A phenylalanine on one of the target's helices, next to a stretch of strand and a glycine-rich turn, offers a binder a greasy ring to lean against. The target is the bacterial UPF0145 protein AYO38_00315, and the minibinder meets it with two helices and a loop. Every structure and outcome here is computed, not measured.

Target sequence: MTVTTTGGIEGRTVSGYLGIVAGETILGVNVFKDITAGFRNIVGGRSGKYEEELRKGRDTAILELQQRAEELGAHAVVGVKIDYETVGGQMLMVTACGTAVTLS

Starting binder: SEKEKKAEAEKLFEELMDLLGEFIDEIEKQGKPDEEKKKIQEIIFDNIMKAFFALMKIISGFPVEKYEGLSNEELLKIAKEGMKIAKELLKLQ

This is the structural model for those sequences.
């Protein structure tokens, strides 16, 4: 299944709009504790550990978004946006949101 | 220079990681906060994360949609303000 930030897929026609699909993951305080502890042992890049954890969270959110789209019978998800929001004073929610579509 | 701003961002990021560690230690010590403490903790963490994403964008170009189009000077200002607020509020805990 194609998941894209663009509004459409070149060479394919949107035949139906199945609705909004989303996926989320939560990065809790334990993840940030590991990130801060790991920062002190830097070899090469200072951003590597936290970029890796954020990437994992994004990929999880995208995977869930794909699963929701598959349940709807979608061929693709277009207009995908990734957001990072603080929740509950100690968590970071990573969300992926897009429009599930059928293609012809 | 852009080189100097990146070097400053890296130094601030080290300070931010210490601040985040202090915040995490404090919330683990306190256990379940009342409503007022919970609101303060939310403000602290929100400001830490604002600084975090601003500095990550300067240091590594990490894509942050809400900071698209901001200069490194603007991002440094966001980071410094967030860290200042978080530090002040954490001292009151």
């Amino acid at each position: 299944m194609t998941v894209t930030t663009t509004g459409g897929i070149e060479g394919r026609t949107v035949s139906g709009y199945l609705g909004i699909v989303a996926g989320e993951t939560i990065l809790g305080v334990n993840v940030f504790k590991d990130i801060t502890a790991g920062f002190r042992n830097i070899v090469g890049g200072r951003s590597g550990k936290y970029e890796e954890e954020l990437r994992k969270g994004r990929d999880t959110a995208i995977l869930e978004l794909q699963q929701r789209a598959e349940e709807l019978g979608a061929h693709a998800v277009v207009g995908v946006k990734i957001d990072y929001e603080t929740v509950g004073g100690q968590m970071l929610m990573v969300t992926a949101c897009g429009t599930a579509v059928t293609l012809s | 220079s852009e080189k100097e701003k990146k070097a400053e961002a890296e130094k601030l990021f080290e300070e931010l990681m210490d601040l985040l560690g202090e915040f995490i230690d404090e919330i683990e010590k306190q256990g379940k906060p009342d409503e007022e403490k919970k609101k303060i903790q939310e403000i602290i963490f929100d400001n830490i994360m604002k600084a975090f994403f601003a500095l990550m964008k300067i240091i590594s170009g990490f894509p942050v949609e809400k900071y698209e189009g901001l200069s490194n000077e603007e991002l440094l200002k966001i980071a410094k303000e967030g860290m200042k607020i978080a530090k002040e509020l954490l001292k009151l805990q």

Each round mutates the parent, the best binder so far.

## Round 1

How does F45->I, in the binder's second helix, alter the interaction?

Result: The predicted interaction is diminished. F45 lies against target F32, T86, G89, Q90 and M91, whereas with isoleucine the complex cannot be modelled reliably. A shorter, branched side chain may cover this patch poorly.

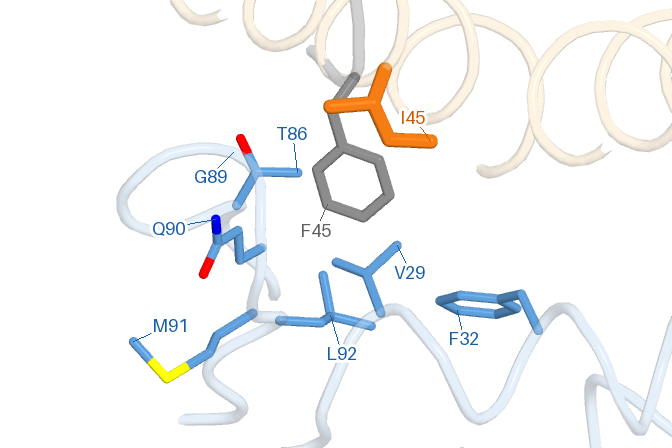
F45->I near target F32, T86 and M91, with the old side chain gray, the new one orange and target residues blue. Each close-up shows one of several predicted models, with close polar atoms joined by dashes; the text follows the consensus of the predictions, so the two can differ.

## Round 2

Do G21->E in the first helix and E65->S in the loop sacrifice binding strength?

Result: No, predicted strength improves, and this becomes the parent. Glycine only grazes target T36, while E21 rests against it and forms a salt bridge with target R40. S65 trades a salt bridge with target K81 for hydrogen bonds to target I82 and D83. Removing an acid beside D83 may let the loop settle along the strand, though either mutation could explain the gain.

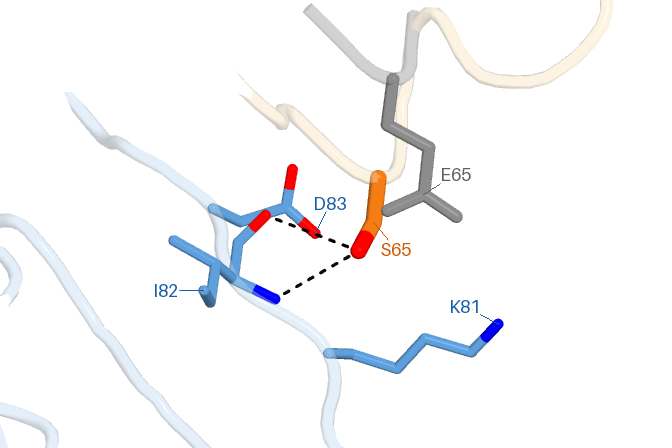
E65->S beside target K81, I82 and D83.

## Round 3

What consequence do the loop mutations F62->G and S65->E have for binding?

Result: Predicted binding becomes weaker. Glycine gives up the ring's contact with target L54, and E65 still touches target K81 but loses the hydrogen bonds to I82 and D83. Either loss could loosen the loop.

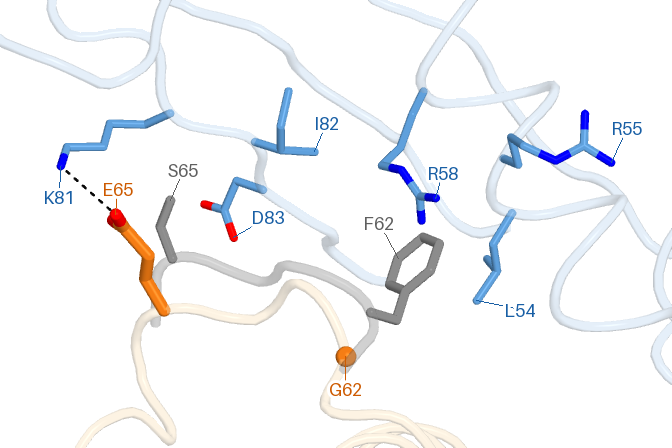
F62->G and S65->E near target L54, K81, I82 and D83.

## Round 4

How does the E21->G variant fare against the parent?

Result: It fares about equally in the prediction, so E21 stays. The salt bridge with target R40 disappears at little apparent cost, which points to S65 as the main source of the gain in round 2.

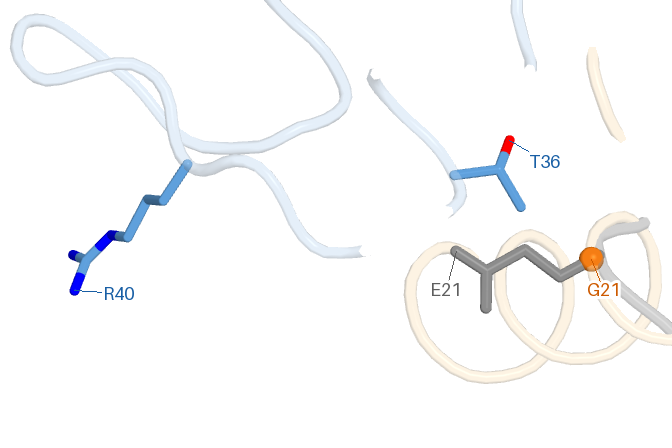
E21->G opposite target T36 and R40.

## Round 5

Do F45->Q and S65->E favour binding or disfavour it?

Result: They strongly disfavour predicted binding. The parent has a ring against target F32 and M91 and a serine bonded to the target strand, but the variant finds no dependable placement. The two mutations cannot be separated here.

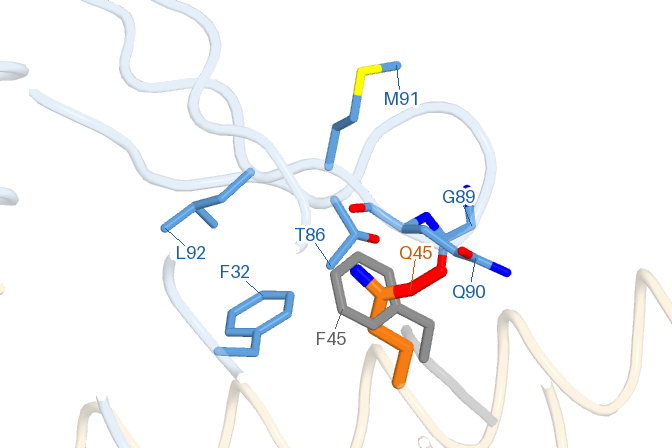
F45->Q near target F32, T86 and M91.

## Round 6

How do F45->Y and the loop mutation K66->Y alter the interaction?

Result: The modelled interaction is diminished. Y45 keeps most of the ring's neighbours and hydrogen-bonds to the backbone of target M91, but trades target F32 for V29. Y66 loses lysine's salt bridge with target E85 and its backbone hydrogen bond to D83. Either could be responsible.

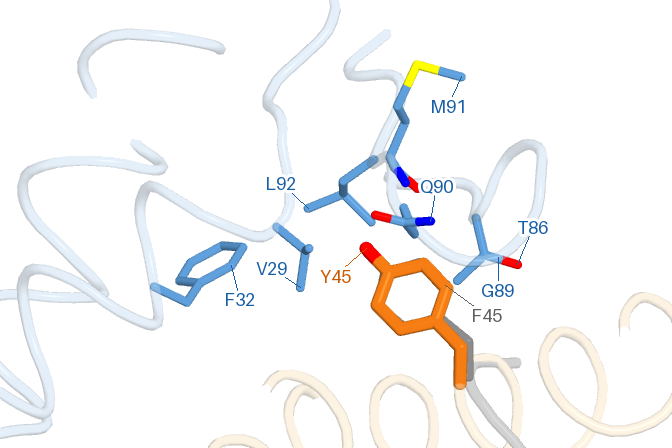
F45->Y among target V29, F32 and M91.

## Round 7

Does F45->Q alone sacrifice binding strength?

Result: Yes, a great deal of predicted strength is sacrificed. The ring's contacts with target F32 and the turn give way to an uncertain complex. A flexible, polar amide seems a poor substitute, and could by itself account for round 5.

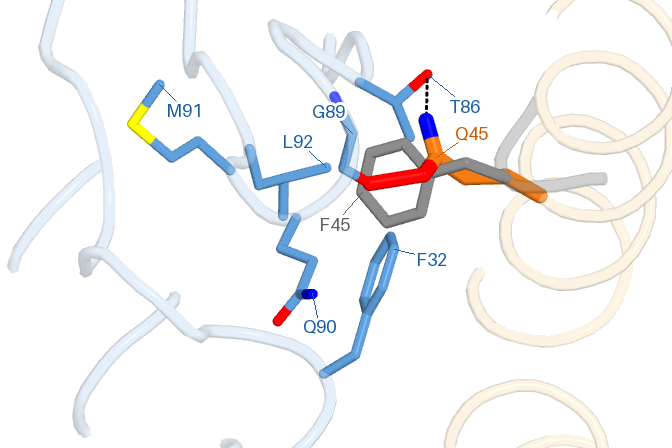
F45->Q beside target F32, G89 and Q90.

## Round 8

What consequence do E14->R, in the first helix, and F45->G have?

Result: Predicted binding becomes weaker. R14 touches target F39 as glutamate does, while G45 only brushes target F32, T86 and G89. The missing ring is a plausible cause, though the charge reversal is not tested alone.

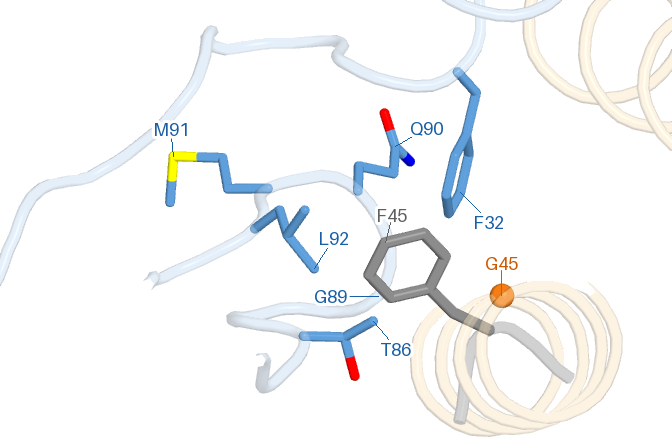
F45->G near target F32, T86 and G89.

## Round 9

How does the variant with L20->V, in the first helix, and F45->L fare?

Result: It fares far worse in the prediction. In the parent, both residues touch target F32, and L20 also meets target T36. The variant has no trustworthy bound arrangement, perhaps because two neighbours of F32 shrink at once.

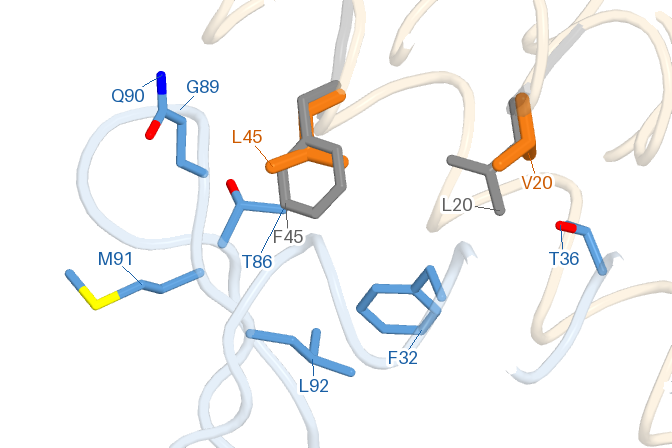
L20->V and F45->L around target F32, T36 and T86.

## Round 10

Do I24->W and M49->L, one on each helix, favour binding or disfavour it?

Result: They disfavour predicted binding. Tryptophan keeps target F32 but loses isoleucine's contacts with V29 and K33, and leucine no longer reaches target L92 as methionine does. Both remain hydrophobic, so shape may be the problem.

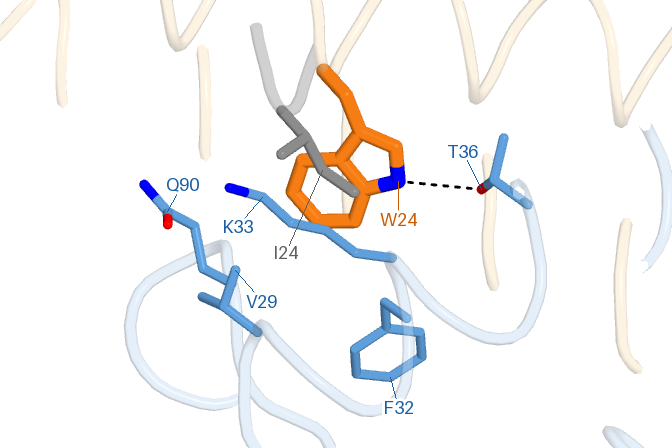
I24->W near target V29, F32 and K33.

## Round 11

How does D18->Y, in the first helix, alter the interaction?

Result: It leaves the predicted interaction essentially unaltered, and D18 stays. A salt bridge with target R40 becomes a glancing touch. As in round 4, a single pairing with R40 appears dispensable.

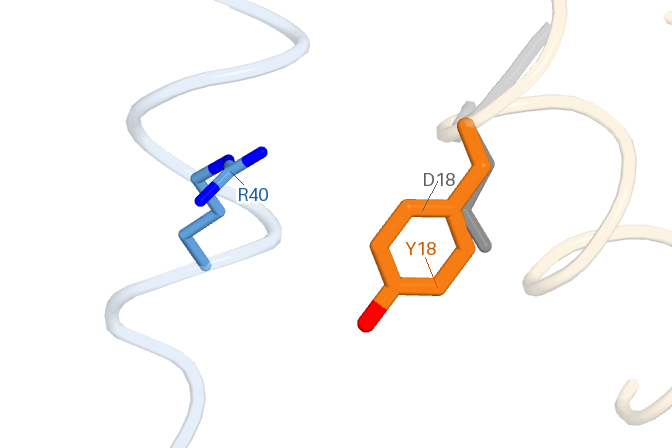
D18->Y beside target R40.

## Round 12

Does M49->R sacrifice binding strength?

Result: No, predicted strength improves, and R49 is carried forward. Arginine gives up methionine's contact with target F32 but keeps T86 and L92, adds E85 and hydrogen-bonds to the backbone of target Y84. Its long stem probably preserves the packing while its polar tip engages the strand.

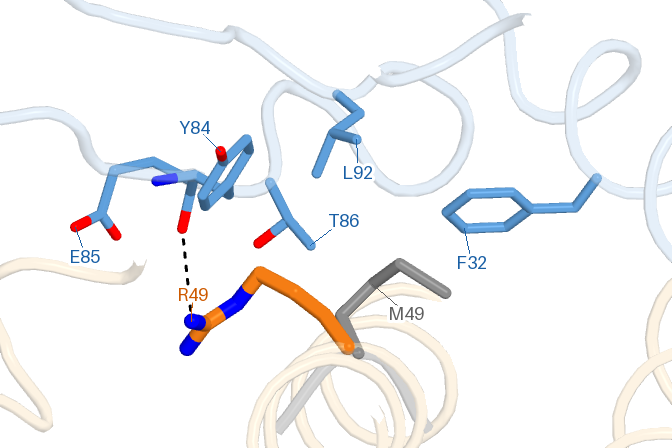
M49->R among target F32, Y84, E85, T86 and L92.

## Round 13

What consequence do F52->M and M56->L, both in the second helix, have?

Result: Predicted binding becomes stronger, and both join the parent. F52 touches target I35 and L54, whereas M52 only skims L54. L56 keeps target E51 and trades Y50 for S47. Meanwhile, binder F13 and E14 leave target F39 for S47 and for G44 and G45, respectively. The local contacts do not explain the gain, so this rearrangement may contribute.

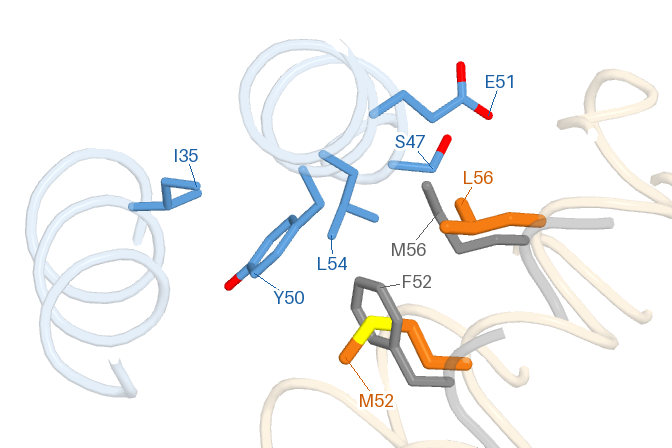
F52->M and M56->L near target I35, S47, Y50, E51 and L54.

## Round 14

How does the S65->G variant fare against the parent?

Result: It fares worse in the prediction. Glycine keeps the main-chain hydrogen bonds to target I82 and D83, but loses the contact with K81 and serine's side-chain bond to the I82 backbone. The small hydroxyl thus appears useful in itself.

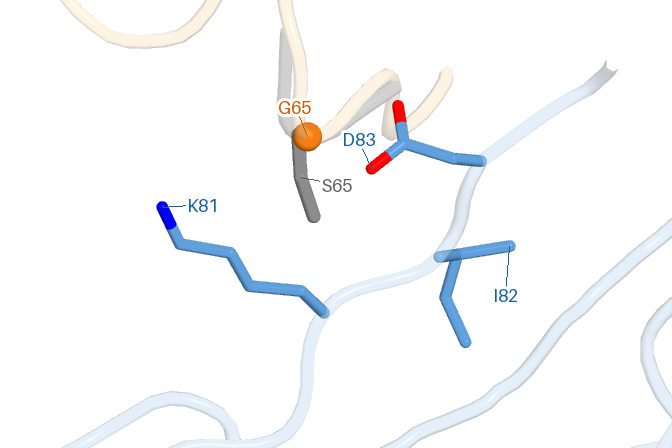
S65->G along target K81, I82 and D83.

## Round 15

Does K66->D favour binding or disfavour it?

Result: It strongly disfavours predicted binding. Lysine pairs with target E85 and bonds through its backbone to target D83. Aspartate loses both and puts a negative charge near D83, while binder S65 loses its main-chain bond to target I82. Repulsion probably unsettles the loop.

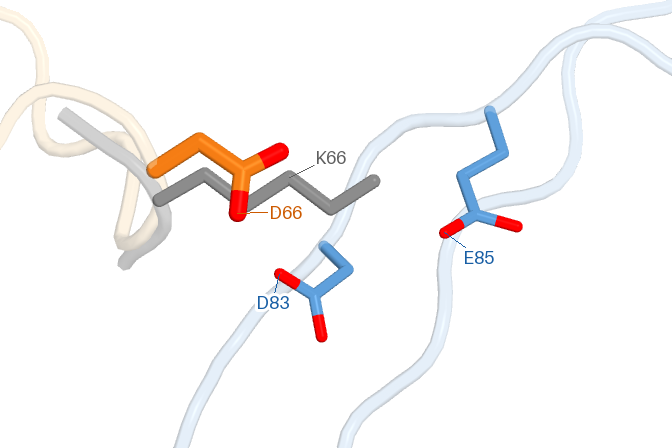
K66->D facing target D83 and E85.

## Round 16

How do M17->Q, in the first helix, and F45->Q alter the interaction?

Result: The predicted interaction is greatly diminished. Q17 keeps target Y50 and adds a hydrogen bond to R46. Q45 bonds to target T86 and the M91 backbone but loses Q90. Given round 7, the new bonds probably cannot make up for the ring.

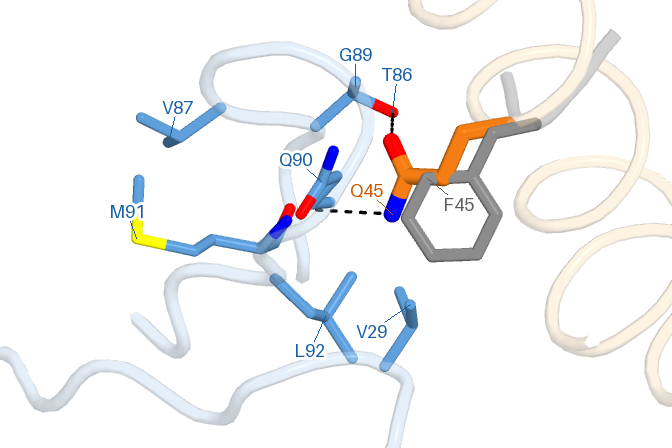
F45->Q near target V29, T86, Q90 and M91.

## Round 17

Does F13->M, in the first helix, sacrifice binding strength?

Result: Yes, predicted strength is sacrificed. F13 sits against target S47 and Y50, while methionine turns to F39, and binder E14 loses its hydrogen bonds to target G45 and R46. The ring may help hold the arrangement that appears in round 13.

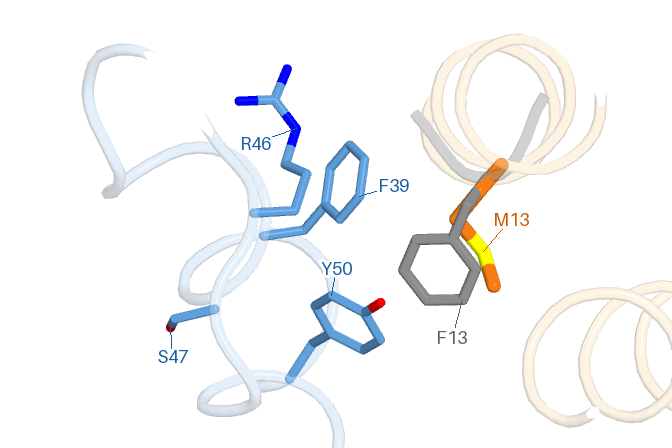
F13->M near target F39, R46, S47 and Y50.

## What this target wants

The best design is the round 13 parent, carrying G21->E, M49->R, F52->M, M56->L and E65->S. It is predicted to bind far better than the start, with a confidently modelled interface.

Final binder: SEKEKKAEAEKLFEELMDLLEEFIDEIEKQGKPDEEKKKIQEIIFDNIRKAMFALLKIISGFPVSKYEGLSNEELLKIAKEGMKIAKELLKLQ

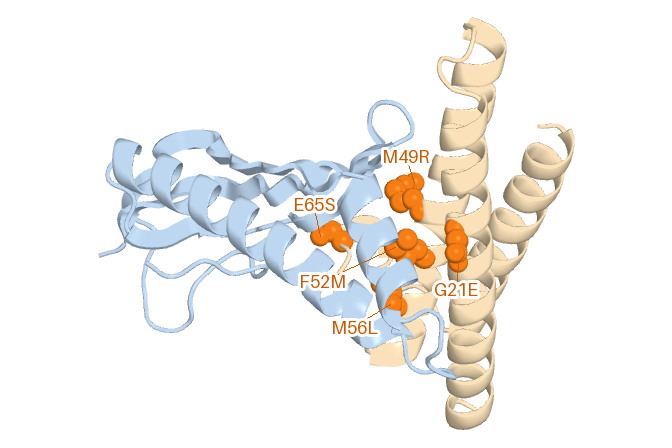
The whole final complex, with the target pale blue, the binder pale orange and the side chains that differ from the start as orange spheres.

The predictions favour phenylalanine at binder position 45, against target T86 and G89 to M91. Every variant replacing it does worse, most consistently by a wide margin with glutamine. They also favour a ring at 13, against target S47 and Y50, and arginine at 49, reaching the target's Y84 backbone. In the loop, they favour a small hydroxyl at 65 and lysine at 66, while acids near target D83 are best avoided.

Binder L20, I24, F53 and F62 supply further hydrophobic contact, though none is changed alone, and M52 and L56 are supported only as a pair. Binder positions 18 and 21 look more forgiving, since each can lose its salt bridge with target R40 at little predicted cost.